# Side-chain substitutions in a minibinder for an XRE family regulator

The target is an XRE family transcriptional regulator from Actinomycetes.

Target sequence: MPEDDLASVLDAVAPRLRALRRRRGLTLAEVAEATGISVSTLSRLESGGRKPALDLLLPLARHYRVPLDDLVGAPATGDPRIHPRPVRRHGHVIIPLSREGADPQAFKQVLPGRDPRDPTDRPRQRTHEGSDWMYVLHGRVLLLLGDEEVVLEAGEAAEFDTRTPHAFLSAGPEVAEVLGLFSKDGQQVHVRG

Starting minibinder sequence: MGSMKEMLKRAIERFVAVLSDLSRRTDDEEDLEFLLEEVNFMIEHLDRLIENPGNDDEDRAFARRMRERSREIRSRLEESLERARR

Modelled complex:
Amino acid sequence: MPEDDLASVLDAVAPRLRALRRRRGLTLAEVAEATGISVSTLSRLESGGRKPALDLLLPLARHYRVPLDDLVGAPATGDPRIHPRPVRRHGHVIIPLSREGADPQAFKQVLPGRDPRDPTDRPRQRTHEGSDWMYVLHGRVLLLLGDEEVVLEAGEAAEFDTRTPHAFLSAGPEVAEVLGLFSKDGQQVHVRG
Amino acid sequence: MGSMKEMLKRAIERFVAVLSDLSRRTDDEEDLEFLLEEVNFMIEHLDRLIENPGNDDEDRAFARRMRERSREIRSRLEESLERARR
């Protein structure tokens, strides 16, 4: 660590607090109301005019829902704003692996097992801008891509233009697990090879 | 697409980091069982990467590092699950 690391760490708190507030679209008044810290104190904290103290950082960490280590800039073991919560829907689980708005977006998805004879469990195919790249970690995936059906085994990957109607699901009674990368760069995206 | 292999490695590394974080924050038995299943699937996948003769030494070293971290996470989850069932 550099010689003035403590001073450098403390100096970085101010812009970090401001960035957190701005990214969440909050005013100083809103944060003051939620934390009990005066607007003038918050303004000084964000401008570097007030030394950050634990009695000020703790309510802010609670309000912003971040660990205190993130506010003081301790070396992160990961991105503090990627403390993901799995999204669970109808047996599907999606775990974000990248920040909101990142390009490419990374995700982990659990696809529930299904009865392949049940016609009602076929998802509606959808489209959107961009491209997708998926990799099968476990199980088998049925990729619906327009009029085509492709089964991917564990260790296989697929890349496709998401403007093509598509959906994917487990190919059978076992769960399937995928890692996905989604990019919105439409000009580099290939629509069918 | 050469960068996609590096992106996949980063995605694996991030997923292992996410599992580590969740393993420290999860007390619910059902959620712990889910996380343990996810860690076991990752270990199985990493085993396949290590055993694949088509992967170079750098890729195998990466997979071994992730497997070691995943085994540590598994141990933590098993301890937490034991406590949750008591």

Every interface here is generated by a model, and its effects on binding are predicted rather than measured.

## Phe34Ile

What happens when Phe34, on the binder's second helix, trades its aromatic ring for a branched isoleucine?

Result: Predicted binding is weaker. Neither the starting design nor this mutant can be placed reliably on the target, so contacts cannot explain the difference. The starting sequence remains the working design.

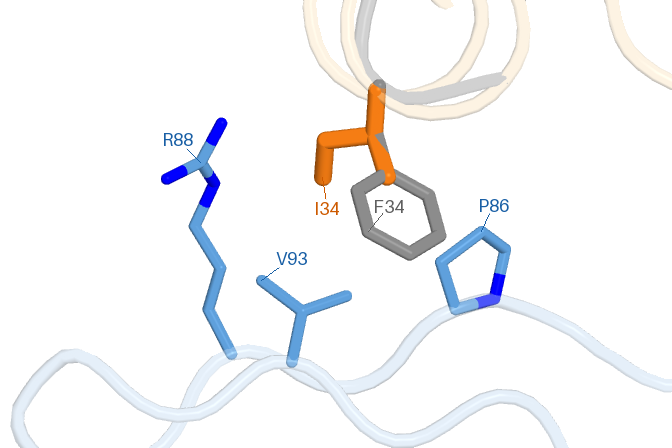
Phe34Ile with the old binder laid onto the new pose, showing the old side chain in gray, the new one in orange, and target Pro86, Arg88 and Val93 in blue. The close-ups each come from a single predicted structure, whose polar contacts are dashed; a bond that most other predictions lack is treated as absent in the text.

## Arg48Lys

Does it matter whether arginine or lysine supplies the positive charge at binder position 48, on the second helix?

Result: Predicted binding is essentially unchanged. The binder's placement is uncertain with either residue, which leaves no contacts to compare. Arg48 stays.

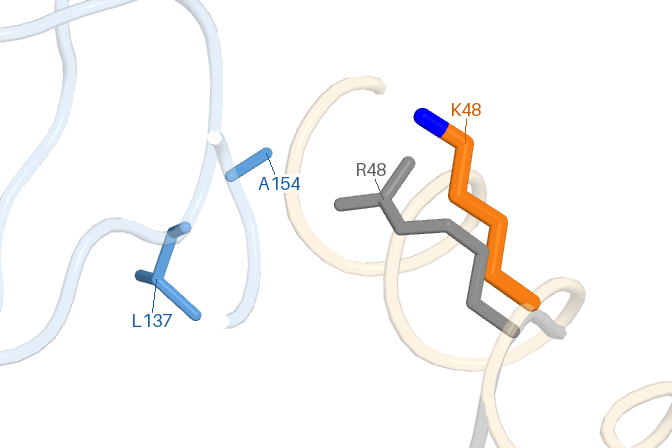
Arg48Lys, shown with target Leu137 and Ala154.

## Phe15Tyr

What does adding a hydroxyl to Phe15, on the binder's first helix, do?

Result: The substitution is predicted to improve binding. The previously unsettled binder now takes a definite position, with Tyr15 against target Leu97, Lys108 and Leu179. Tyrosine plausibly suits this mixed patch because its ring can cover the leucines while its polar tip is comfortable near lysine. Phe15Tyr enters the working design.

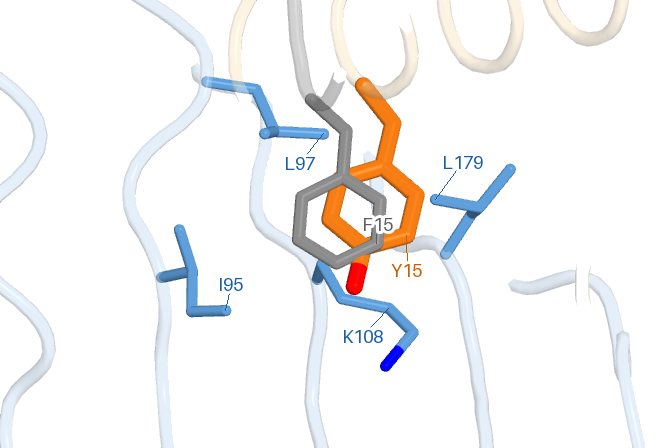
Phe15Tyr, shown with target Ile95, Leu97, Lys108 and Leu179.

## Ala11Leu

One turn earlier on that helix, what follows if the binder's Ala11 grows into leucine?

Result: Predicted binding is much stronger. Alanine reaches only target Leu179, whereas leucine also meets Trp133 and Leu181, suggesting a close fit to this hydrophobic patch. Elsewhere, binder Met7, Phe34 and Phe41 gain contact with target Val189, Val93 and Val175, respectively. The working design becomes Ala11Leu/Phe15Tyr.

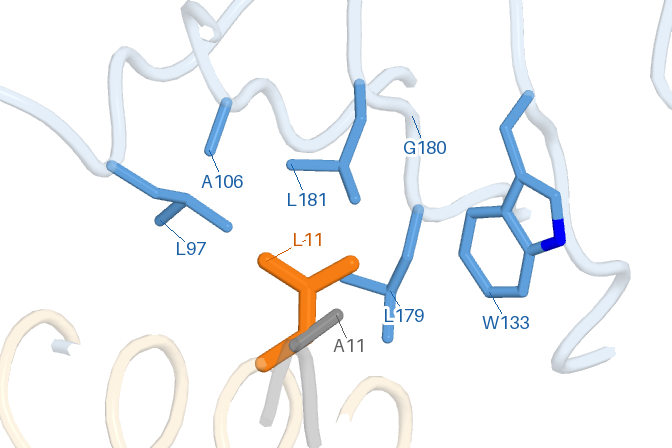
Ala11Leu, with target residues including Trp133, Leu179 and Leu181.

## Leu11Trp

How does the binder fare with tryptophan, the largest side chain, in place of Leu11?

Result: The predicted effect is strongly negative. Leucine nestles against target Trp133, Leu179 and Leu181, but with tryptophan the binder has no dependable placement. The rigid double ring is probably too bulky for this site. Leu11 is kept.

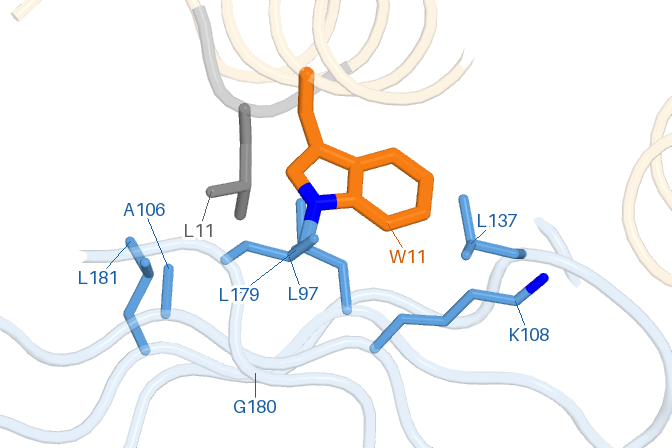
Leu11Trp, with target residues including Leu97, Ala106, Leu179 and Leu181.

## Glu38Leu

Suppose the binder's charged Glu38, on the second helix, becomes a nonpolar leucine. What would you expect?

Result: Predicted binding stays about the same. Glutamate forms a salt bridge with target Lys108 but also lies near the negative Glu177. Leucine only grazes those residues and target Ile95 and Val110. Binder Leu22 also loses contact with target Pro86, and binder Phe34 with target Ile95 and Val110. Relief from charge repulsion may offset these losses. Glu38 stays.

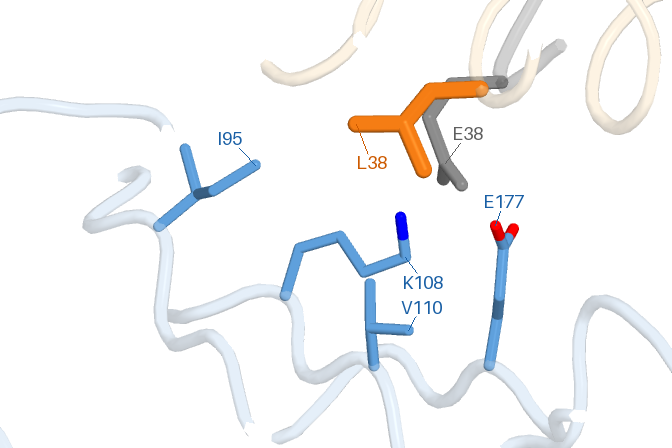
Glu38Leu, shown with target Ile95, Lys108, Val110 and Glu177.

## His45Leu

Farther along the second helix, what comes of replacing the binder's His45 with leucine?

Result: This is predicted to impair binding severely. Histidine rests against target Tyr135 and Leu137, and it hydrogen-bonds to Tyr135 and the Leu137 backbone. A leucine side chain cannot form those bonds, and the mutant's position becomes uncertain. Hydrogen bonds are directional, so these may help hold the helix in register. The working design retains His45.

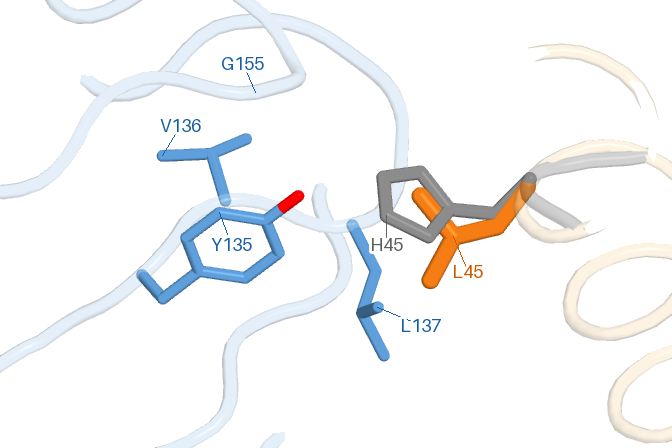
His45Leu with the mutant laid onto the earlier design's pose, beside target Tyr135, Val136, Leu137 and Gly155.

## Leu11Phe

What about a single aromatic ring, phenylalanine, in place of Leu11 on the binder's first helix?

Result: Predicted binding is far weaker. Leucine's fit against target Trp133, Leu179 and Leu181 again gives way to an unresolved arrangement. Taken together, the variants suggest that size and shape matter here as well as hydrophobicity: alanine underfills the site, while the aromatic rings are too large or too flat. Leu11 stays.

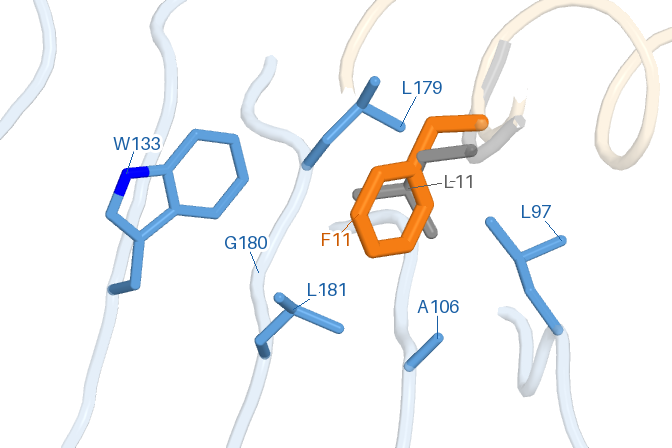
Leu11Phe, with target residues including Ala106, Trp133, Leu179 and Leu181.

## Met7Ile

How does the design respond when flexible Met7, on the binder's first helix, becomes the more compact isoleucine?

Result: The substitution is predicted to be harmless. Methionine touches target Trp133, Leu181, Val189 and Val191, while isoleucine keeps only Trp133. Methionine's longer reach therefore seems to add little. With no gain from the change, Met7 remains.

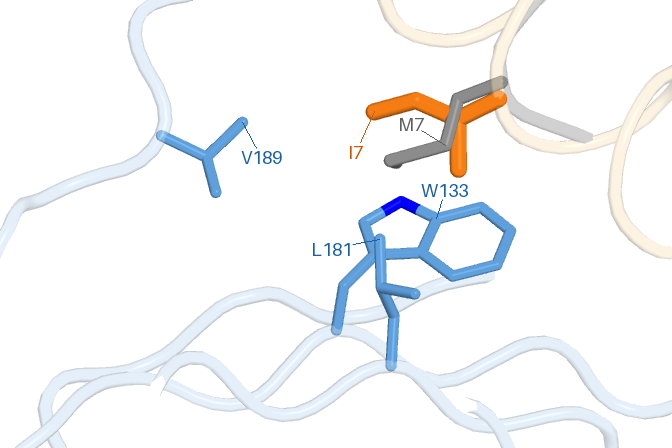
Met7Ile with the old binder laid onto the new pose, beside target Trp133, Leu181 and Val189.

## Met4Phe

Near the start of the same helix, what does phenylalanine do in place of the binder's Met4?

Result: The predicted effect is neutral. Methionine contacts target Trp133, and phenylalanine adds Tyr135 and Ala157. Meanwhile, binder Arg14 gains contact with target Ile82, and binder Met7 loses target Val189. Touching more of the target does not necessarily make a better design, and Met4 is kept.

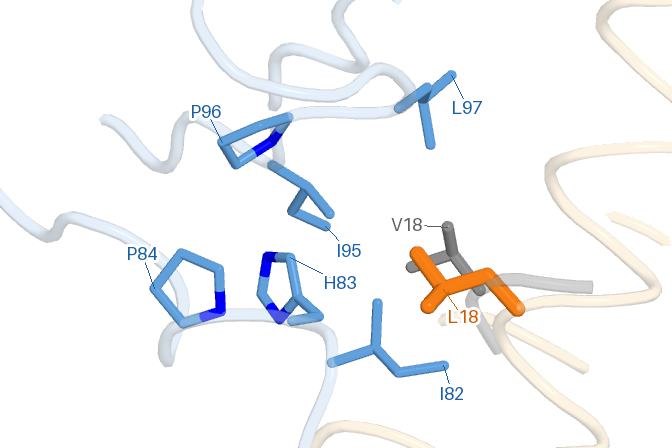
Met4Phe, shown with target Trp133, Tyr135, Ala157 and Gln188.

## Tyr15Asp

What if Tyr15, on the binder's first helix, becomes a short, negatively charged aspartate?

Result: The substitution is predicted to be harmful. Aspartate still touches target Leu97 and Lys108, and forms a salt bridge with the lysine, but it no longer reaches Leu179. Binder Phe41 loses target Val175, binder His45 loses its hydrogen bond to the target's Leu137 backbone, and binder Arg25 comes near the similarly charged target Arg85. The new salt bridge apparently cannot repay the lost ring and these wider shifts. Tyr15 stays.

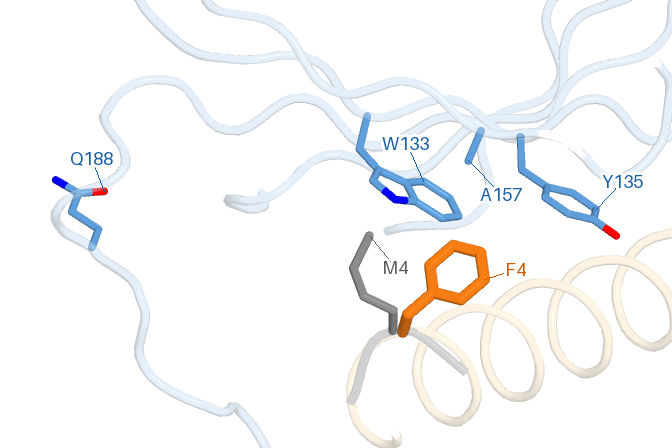
Tyr15Asp, with target residues including Leu97, Lys108 and Leu179.

## Phe34Gln

How does polar glutamine compare with the binder's Phe34 on the second helix?

Result: Predicted binding hardly moves. Phenylalanine lies against target Val93, Ile95 and Val110, whereas glutamine merely brushes Arg88 and Val93. Binder Met7 also loses target Val189. The ring seems dispensable in this working design. Isoleucine did worse at this position, but in the starting sequence, so the two mutants are not directly comparable. Phe34 remains.

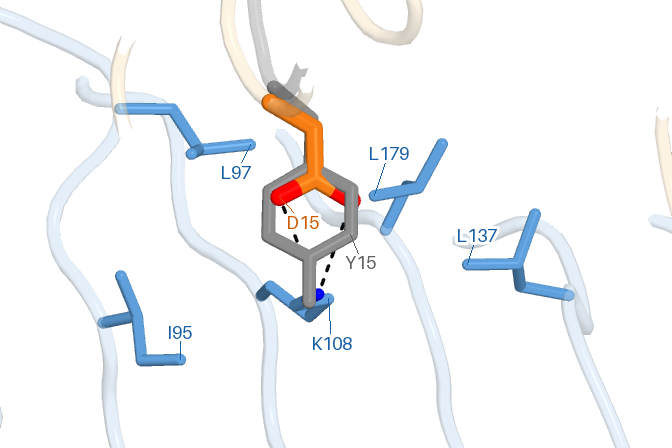
Phe34Gln, shown with target Arg88, Val93, Ile95 and Val110.

## Arg10Thr

What is the effect of exchanging Arg10, on the binder's first helix, for a small, uncharged threonine?

Result: The exchange is predicted to leave binding much as it is. Arginine touches target Val191 and hydrogen-bonds to the backbone of target Arg192, while threonine makes no lasting contact. Binder Met7 loses target Val189 as well. These partners lie near the end of the target chain, which may be too mobile to offer much grip. Arg10 stays.

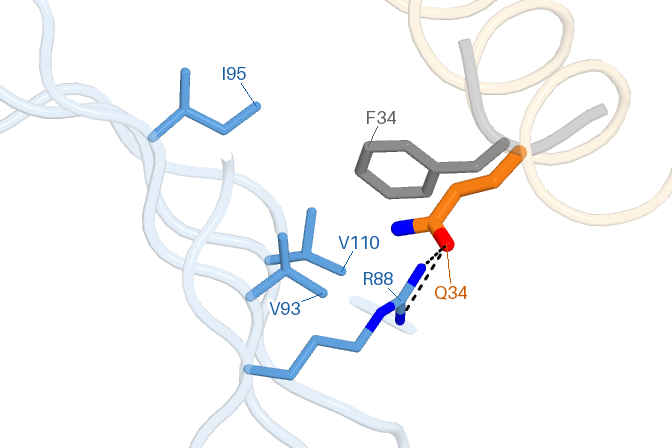
Arg10Thr, shown with target Val191, Arg192 and Gly193.

## Arg10Gln

And what if the binder's Arg10 becomes glutamine, also uncharged but longer than threonine?

Result: The predicted effect is again neutral. Glutamine gives up arginine's contacts with target Val191 and Arg192 without finding a consistent partner, and binder Met7 again parts from target Val189. The two mutants together suggest that position 10 contributes little. The working design is unchanged.

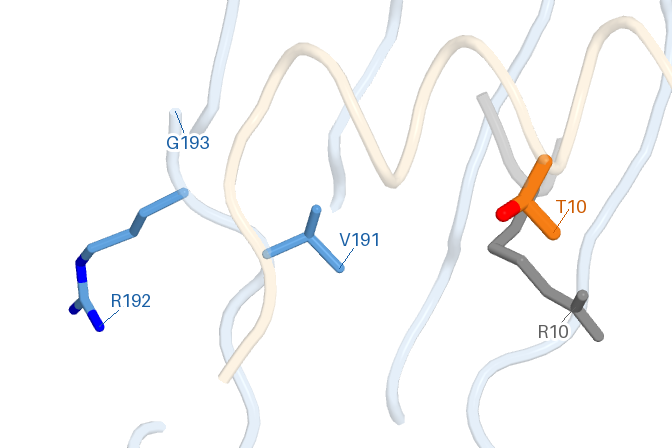
Arg10Gln, shown with target Val191, Arg192 and Gly193.

## Leu22Tyr

Late in the first helix, what happens when the binder's Leu22 becomes tyrosine?

Result: Leu22Tyr is predicted to impair binding. Leucine sits against target Pro86, and tyrosine reaches Pro84 too. Binder Leu8 gains target Trp133, but binder Tyr15 trades target Leu179 for Ile95, binder Met7 loses target Val189, and the salt bridge between binder Asp31 and target Arg88 breaks. The larger ring may nudge the whole binder, so that a local gain costs more elsewhere. Leu22 is kept.

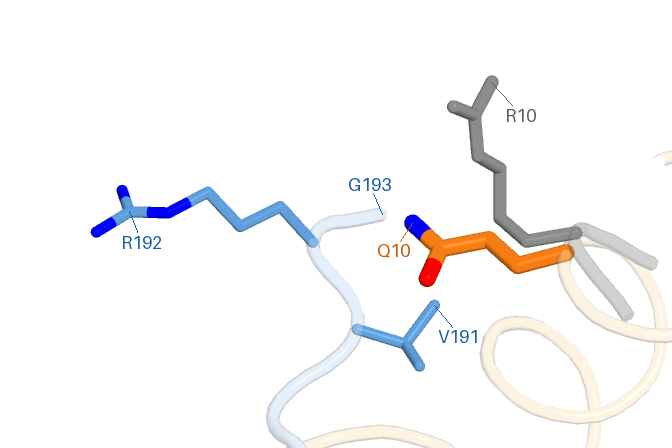
Leu22Tyr, shown with target Pro84, Arg85 and Pro86.

## Asp21Lys

What does reversing the charge of its neighbour, binder Asp21, do?

Result: Predicted binding is about equal with lysine. Aspartate only skims target Ile82, His83 and Pro84, while lysine leans on Pro84 and hydrogen-bonds to the Ile82 backbone. Binder Leu8 gains target Trp133, and binder Met7 loses target Val189. The cost of restraining a flexible lysine may cancel the benefit of its bond. Asp21 stays.

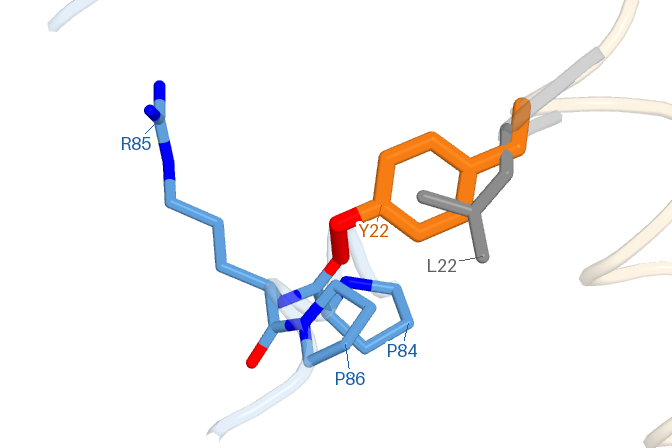
Asp21Lys, shown with target Ile82, His83 and Pro84.

## Phe41Ile

What follows when Phe41, on the binder's second helix, shrinks to isoleucine?

Result: The substitution is predicted to be helpful. Phenylalanine contacts target His138, Val175 and Glu177, and isoleucine keeps only His138. On the first helix, binder Leu8 gains target Trp133 and binder Arg14 gains target Ile82, while binder Met7 loses target Val189. The smaller side chain may let the helices settle better, although similar gains appear in mutants that do not improve, so the contacts do not fully explain this outcome. Phe41Ile joins the working design.

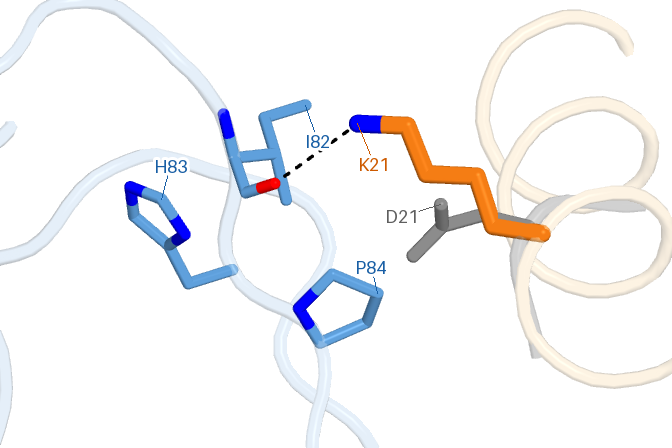
Phe41Ile, shown with target His138, Val175 and Glu177.



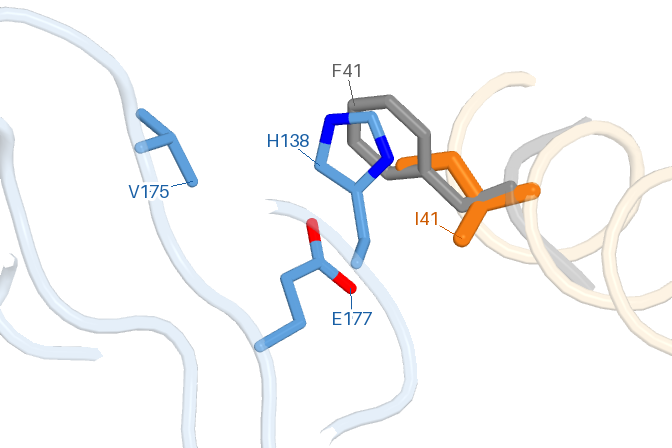
A close-up of Phe41Ile beside target His138, Val175 and Glu177.

## Ala11Leu/Phe15Tyr/Phe41Ile

This combination is the best of the series, and its predicted binding is much stronger than that of the starting design.

Final sequence: MGSMKEMLKRLIERYVAVLSDLSRRTDDEEDLEFLLEEVNIMIEHLDRLIENPGNDDEDRAFARRMRERSREIRSRLEESLERARR

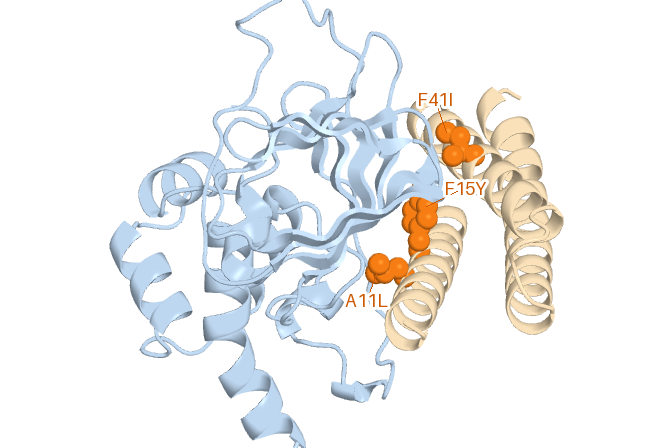
The whole final complex, with the target in pale blue, the binder in pale orange, and the side chains that differ from the start as orange spheres.

So what does this target want from a binder? The predictions favor two helices laid against a largely hydrophobic face of its strands. On the first helix, they favor leucine at position 11, fitted against target Trp133, Leu179 and Leu181. They also favor tyrosine at 15, which in the final model covers target Leu97, Leu137 and Leu179 and hydrogen-bonds to Lys108. On the second helix, they favor histidine at 45, hydrogen-bonded to target Tyr135 and the Leu137 backbone, and isoleucine over phenylalanine at 41, beside target His138.

Size also matters toward the target's loop. Binder Val18 rests on target Pro84 and Leu97, and Val18Leu is predicted to weaken binding greatly, while at position 22 leucine is preferred to tyrosine. Binder positions 4, 7, 10, 21 and 38 tolerate the substitutions tried, and 34 accepts glutamine, though isoleucine there is unfavorable in the starting design. The predictions argue most against aromatic bulk at 11, a larger side chain at 18 and a nonpolar replacement at 45, and also against trading the ring at 15 for a salt bridge.